Designing a minibinder against a bacterial polyhydroxyalkanoic acid system protein

The target is a bacterial polyhydroxyalkanoic acid system protein.

Target sequence: MEKIIERKLEAGSSIKLQEKLDSRMNELKKKFGGEEMSYYWGQEKKKLMIKSRYFTGEIHLTPKSLQMWIDIPFLFRPFKGKVVTELTNEINSIVNNGENYENTQQAV

Starting binder: DETEELIEQIEEFLDNGDFEAAVAALEEFLKSSDSKEILEVLLFYAEMLLIFAPDDEEEEEAEKVLEKVEKKLQ

Structure prediction before any mutation:
């Protein structure tokens, strides 16, 4: 596995992120179908394990940080850049929304 | 081997932003291979190109290749 993202967290925000991550993973599972992707939490919800047809991943939460680790199979290597970009965008959205106001309107 | 060559070609074309060349490479491998293992890799790559297609034209081209691979796997 290789680390693709590391974000510093504000004190106390990791519990809110656990809830947001769980909700987001459930949305992604519905989008890609339950058979294409699964996820589960490790002990004390410190690690979120993600298994899909295309890659395996882990999100590691500490009180001070969020890290994203992935293992991309050799066969999926041509699409690694696109996957990393999309995962990075998703993680940044979750972390930013957890620490900022709701993102209801950006057009103004 | 043949699988590794396919992976390297697709990776190079996508790194260069040449989606059309990536689709064309799948078609060439499809013409040259009767191996079920290679055909399943081509199916996987056609599905991935369809998901990551940058526009409707490239999506349509990826769909055509996907259909050809599915037909040959029957």
């Amino acid at each position: 596995m290789e680390k693709i993202i590391e974000r510093k967290l504000e004190a106390g925000s990791s519990i809110k992120l656990q809830e947001k991550l769980d909700s987001r993973m459930n949305e992604l599972k519905k989008k890609f179908g339950g058979e294409e992707m699964s996820y589960y939490w490790g002990q004390e919800k410190k690690k979120l394990m993600i298994k899909s047809r295309y890659f395996t991943g882990e999100i590691h939460l500490t009180p001070k940080s969020l890290q994203m680790w992935i293992d991309i199979p050799f066969l999926f290597r041509p699409f690694k850049g696109k996957v990393v970009t999309e995962l990075t965008n998703e993680i940044n959205s979750i972390v930013n929304n957890g620490e900022n106001y709701e993102n209801t309107q950006q057009a103004v | 081997d043949e699988t590794e060559e396919l992976i390297e070609q697709i990776e190079e074309f996508l790194d260069n932003g040449d989606f059309e060349a990536a689709v064309a490479a799948l078609e060439e491998f499809l013409k040259s291979s009767d191996s079920k293992e290679i055909l399943e890799v081509l199916l996987f790559y056609a599905e991935m190109l369809l998901i990551f297609a940058p526009d409707d034209e490239e999506e349509e081209e990826a769909e055509k290749v996907l259909e050809k691979v599915e037909k040959k796997l029957q």

All structures and outcomes here are computed predictions, and none has been tested in the lab.

The first variant, with the starting binder as the template, is M48L. It is predicted to bind far worse. Binder M48, in helix 3, lies against the target's Y54, F76 and F79, and with leucine there the binder has no reliable placement. A flexible methionine may fit these rings more easily than a branched leucine in this particular sequence.

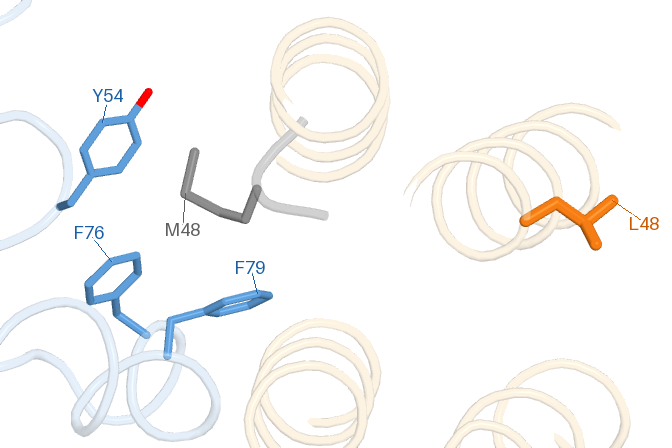
M48L overlaid on the template's pose, with the old side chain gray, the new one orange, and target Y54, F76 and F79 blue. Only one of the repeated predictions is pictured each time, with dashes for its possible hydrogen bonds; the text follows the consensus of the predictions, so the two can differ.

Next is I7A/F52Y, which is expected to reduce affinity sharply. Binder I7, in helix 1, covers target F74, L75 and P78, while F52, in helix 3, meets target F79 and K82. The variant yields no trustworthy complex. Alanine removes hydrophobic surface and tyrosine adds a hydroxyl that is costly to bury, so either swap could be responsible.

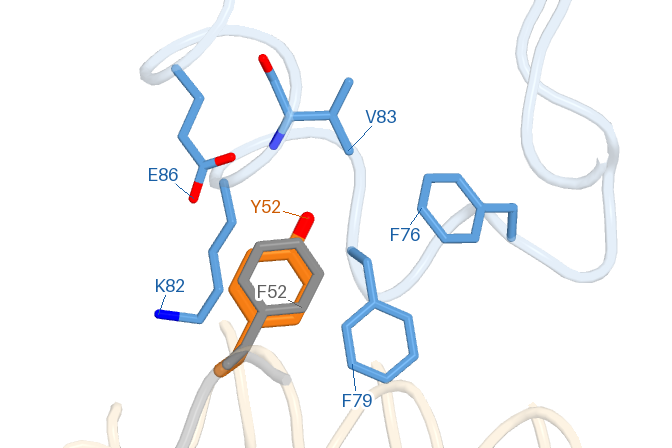
F52Y overlaid on the template's pose, near target F79, K82, V83 and E86.

I10K, in helix 1, makes a much poorer predicted binder. The isoleucine rests on target P78, and with lysine the binding mode becomes uncertain. A charge is probably unwelcome against that nonpolar proline ring.

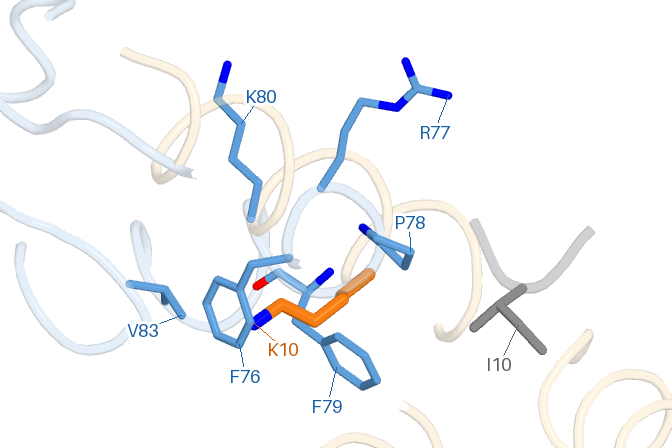
I10K overlaid on the template's pose, near target R77, P78 and F79.

F44D, in helix 3, is predicted to boost binding greatly. The phenylalanine lies against target Y54, L75 and F76. Aspartate gives up L75, keeps the two rings and forms a salt bridge with target R53. Nearby, binder E47 trades its own bridge to R53 for a hydrogen bond to Y54, binder Y45 shifts its packing from L75 to F76, and binder M48 loses F76. Position 44 seems to sit at the charged rim of the hydrophobic patch, where a small acid suits better than a large ring. This variant becomes the template.

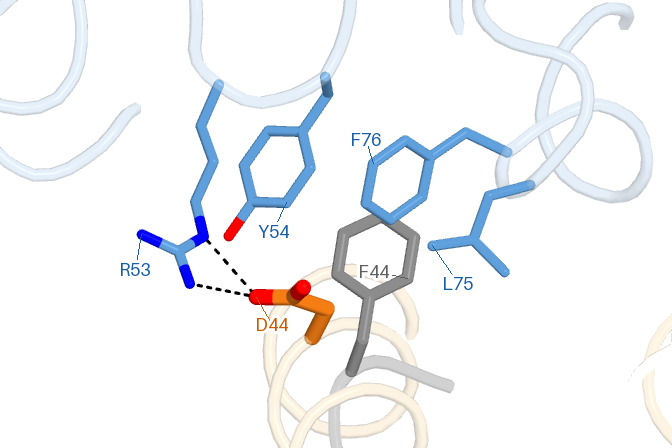
F44D with target R53, Y54, L75 and F76.

E11A leaves predicted binding about where it is. Binder E11, in helix 1, touches target R77 and P78 and pairs its charge with the arginine, whereas alanine keeps only P78. That salt bridge apparently adds little, as is common for ion pairs open to water. The template keeps E11.

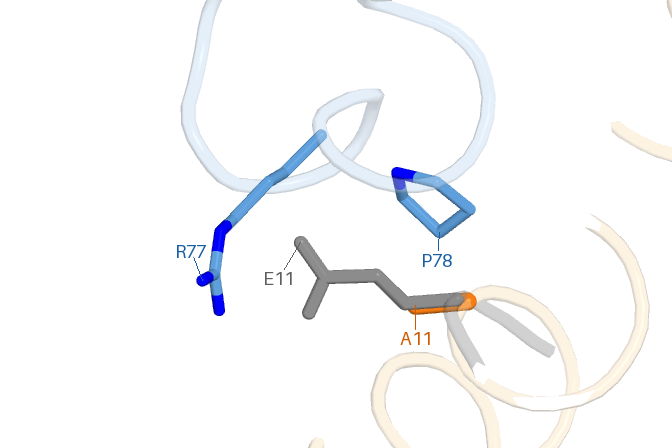
E11A with target R77 and P78.

E11A/D44L/E47A is predicted to diminish binding. A11 again lets go of target R77. L44 retains target F76 but loses Y54 and the R53 salt bridge, and A47 cannot make the hydrogen bond to Y54. Since E11A alone is neutral, the likely cost is the loss of polar contacts at R53 and Y54, though the swaps at 44 and 47 cannot be separated.

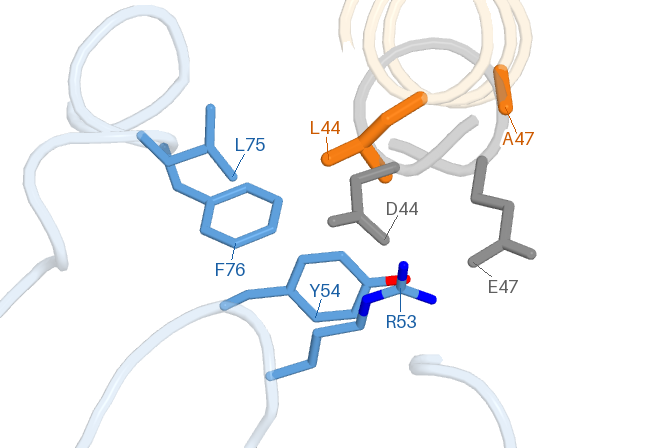
D44L and E47A with target R53, Y54, L75 and F76.

I7M/M48L is expected to enhance affinity. Binder M7 holds target F74 and L75 but leaves P78, while L48 keeps target Y54 and F79 and adds F76. In helix 1, I10 gains target F79 and L14 loses P78. Fuller packing on the aromatic cluster is a plausible reason, although neither swap is isolated here. M48L alone is very damaging in the starting binder, so its effect seems to depend on its company, whether D44, M7 or both. Both swaps enter the template.

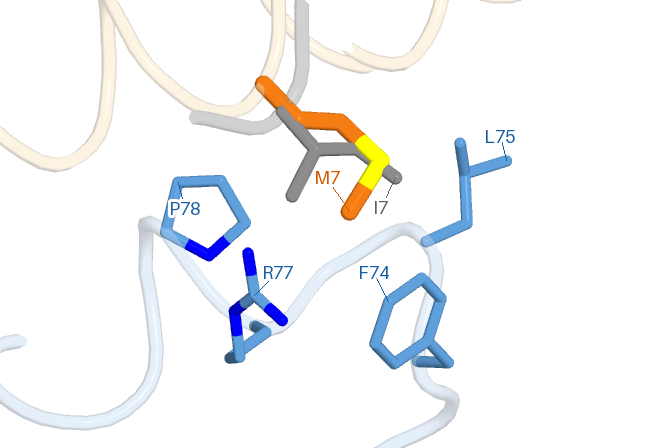
I7M with target F74, L75, R77 and P78.

With I10V/S32G, predicted affinity holds steady. Valine reaches target P78 and F79 just as isoleucine does, and binder M7 picks up P78. Position 32, in helix 2, has no lasting contact with the target as either residue. A slightly smaller hydrophobe appears sufficient at 10, but neither swap is kept.

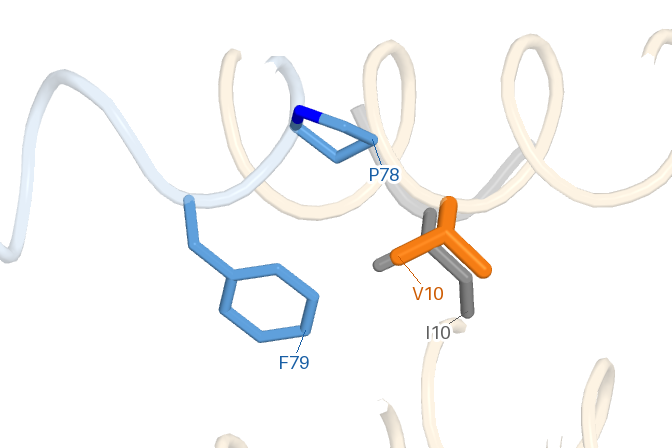
I10V with target P78 and F79.

S35A is predicted to bind far worse. Binder S35 sits in a loop and makes no consistent target contact, yet the alanine variant cannot be placed with confidence. The contacts do not explain this. Serines often cap helices or steady turns, so an effect on the binder's own fold is one possibility.

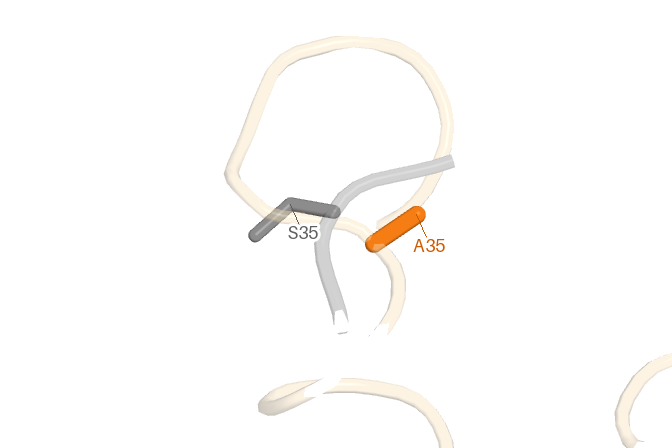
S35A overlaid on the template's pose, with no target residue close enough to draw.

E8A/E47K/E57K makes no real difference to predicted binding. Binder positions 8 and 57, in helices 1 and 4, stay off the target. E47 only grazes target Y54 in this template, and lysine brushes both Y54 and E36, which may be why reversing the charge is tolerated. Some packing shifts around target L75, R77 and P78, and the template stays as it is.

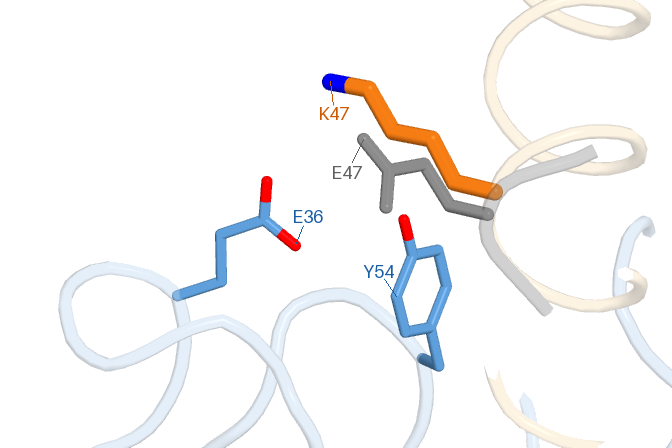
E47K with target E36 and Y54.

F19V/S32G is expected to bind about as well as the template. Neither original residue, both in helix 2, engages the target, and V19 only just reaches target K82. Such a glancing contact probably contributes little, and the swaps are dropped.

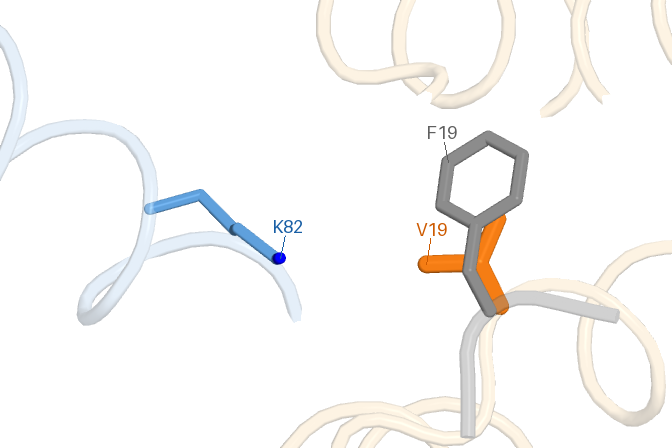
F19V with target K82.

I10V on its own leaves expected affinity essentially unchanged. Valine preserves the contacts with target P78 and F79, while binder M7 gains P78 and binder Y45 moves its packing from P78 to L75. The extra carbon of isoleucine looks dispensable, but removing it gains nothing, so I10 stays.

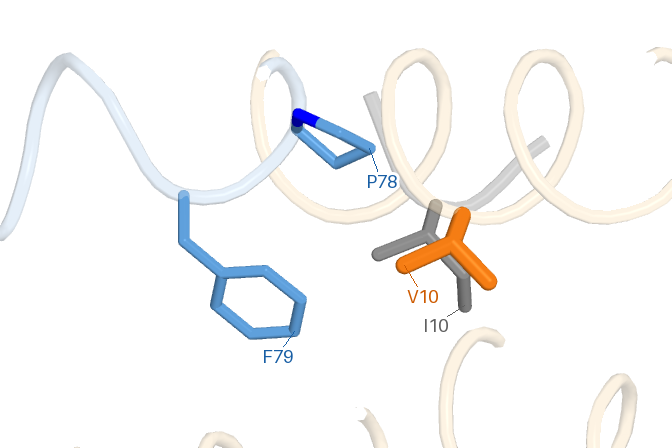
I10V beside target P78 and F79.

I10V/G17D is an equally good predicted binder, or nearly so. V10 packs as before, and D17, in a binder loop, forms a salt bridge with target K82 where glycine makes no steady contact. The new ion pair may be too exposed to count for much, or losing a flexible glycine may offset it. The template does not change.

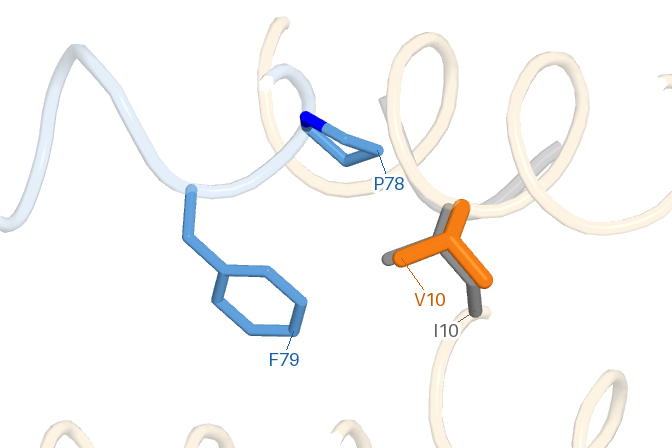
I10V and the target's P78 and F79.

D44Y/E47M/L48I is expected to reduce affinity severely. No dependable pose emerges, so only the old contacts offer clues. Tyrosine removes the acid that pairs with target R53 and returns a large ring to position 44. Isoleucine moves the branch point of the side chain that fits against target Y54, F76 and F79, and methionine replaces a glutamate that hardly meets Y54. D44Y is a natural suspect given the earlier swaps there, but it is not tested alone.

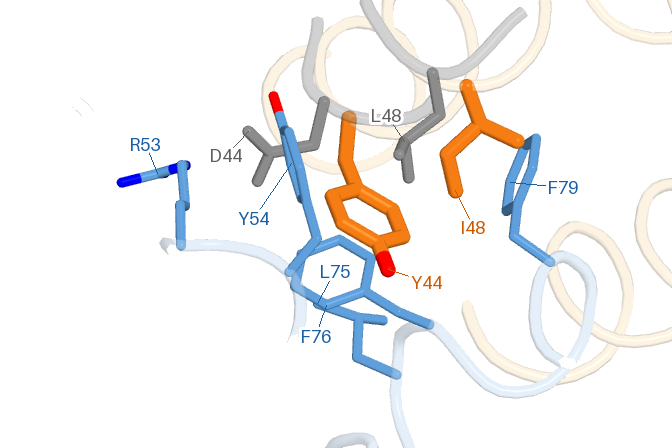
D44Y and L48I overlaid on the template's pose, near target R53, Y54, F76 and F79.

A24G/E47K/D55N is predicted to bind better. Binder position 24, in helix 2, and position 55, in a loop, have no steady target contact before or after. K47 lightly touches target E36 as well as Y54, and binder M7 regains target P78. Lysine could complement E36, but E47K also appears in an earlier neutral variant, so the contacts give no clear explanation. All three swaps go into the template.

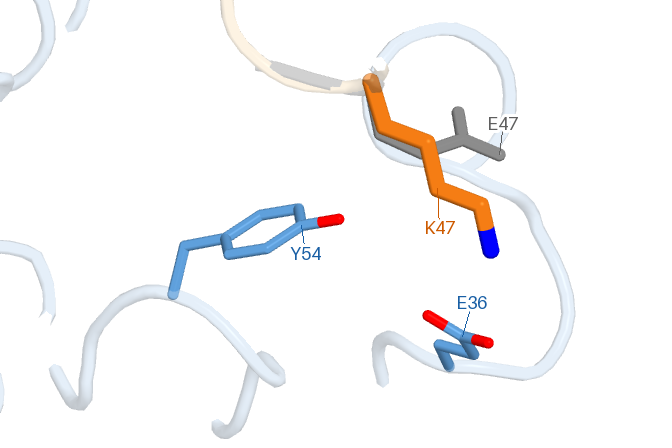
E47K beside target E36 and Y54.

I10V on this template has no appreciable effect on predicted binding. Valine still sits on target P78 and F79, although this time binder M7 loses P78. That methionine contact comes and goes among neutral variants, which suggests it is marginal. Isoleucine is retained.

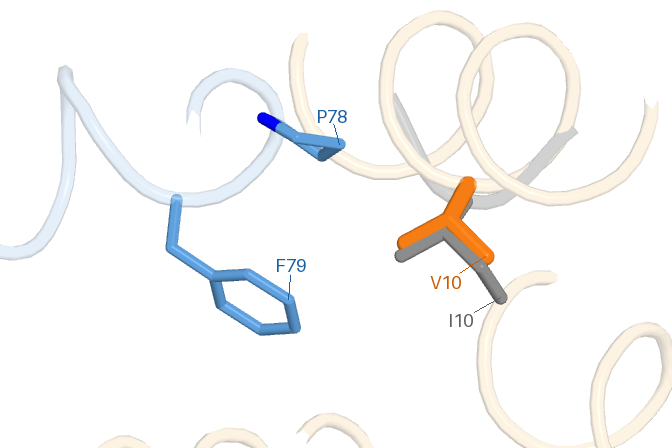
I10V next to target P78 and F79.

E11Q/L49A/F52P gives a far poorer predicted binder. In the template, E11 pairs with target R77, L49 leans on target F79, and F52 now nestles among target F32, K82, V83 and E86. The variant has no convincing bound arrangement. It strips two large hydrophobes from helix 3 and adds a proline that may distort it. Those changes seem likelier causes than E11Q, since alanine is tolerated at 11 in an earlier template.

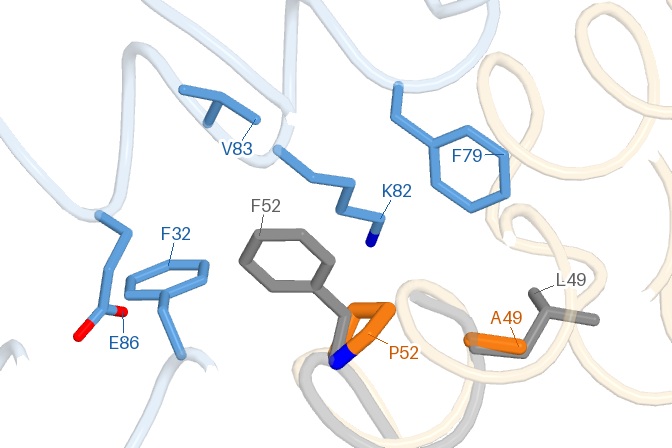
F52P and L49A overlaid on the template's pose, near target F32, F79, K82, V83 and E86.

For F19V/E59K, expected affinity is about the same. V19 again skims target K82, and binder position 59, in helix 4, stays clear of the target with either charge. Binder F52 gains target F79 and loses E86, apparently an even trade. Neither swap is adopted.

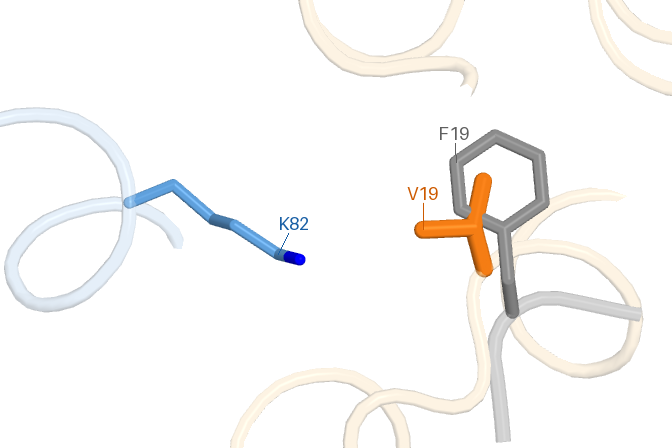
F19V beside target K82.

E4L/I10V is predicted to bind much like the template. Binder E4, early in helix 1, has no stable target contact, whereas leucine reaches target F74. V10 keeps target P78 and F79. Extra hydrophobic contact at F74, which binder M7 already covers, seems to add little, and the template stands.

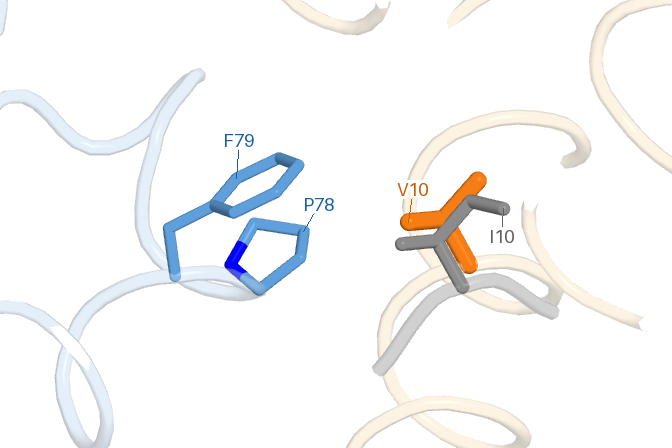
I10V alongside target P78 and F79.

The best design overall carries I7M/A24G/F44D/E47K/M48L/D55N. It is predicted to bind far better than the starting binder, and its interface is modelled with confidence.

Final binder: DETEELMEQIEEFLDNGDFEAAVGALEEFLKSSDSKEILEVLLDYAKLLLIFAPNDEEEEEAEKVLEKVEKKLQ

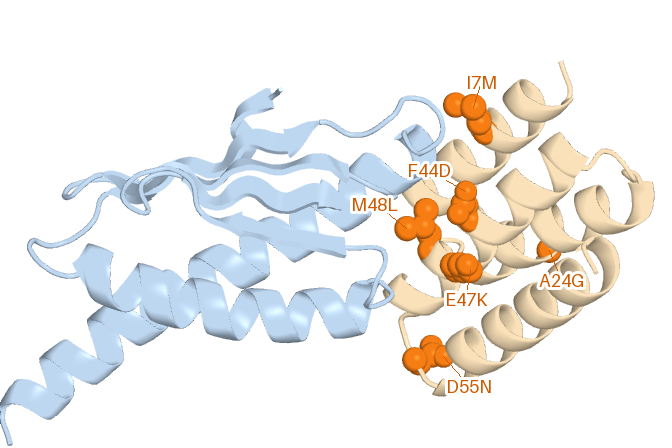
The whole final complex, with the target pale blue, the binder pale orange, and side chains that differ from the start as orange spheres.

The predictions favor a binder that covers the target's hydrophobic stretch of F74, L75, F76, P78 and F79 with two helices. Helix 1 supplies nonpolar side chains at M7, I10 and L14, with valine serving about as well at 10. Helix 3 puts V41 on target L75, L48 among target Y54, F76 and F79, and L49 on F79. Binder Y45 lays its ring against F76 and F79 while hydrogen bonding to the backbone of L75. Further along, binder I51 meets target K31 and F32, and F52 sits against target F32, K82, V83 and E86. The choice between methionine and leucine at 48 appears to depend on the surrounding sequence.

The clearest predicted gain from a single swap comes from aspartate at binder position 44, next to target R53, and every variant that puts a hydrophobic or aromatic residue back there fares worse. Binder positions 11 and 47 are more forgiving, and added contacts at the edges, from L4 or D17, bring no evident benefit. The predictions disfavor lysine at 10, combinations that shrink the hydrophobes at 7 or 49 while replacing F52, and alanine in place of the loop residue S35, even though that serine has no steady contact with the target.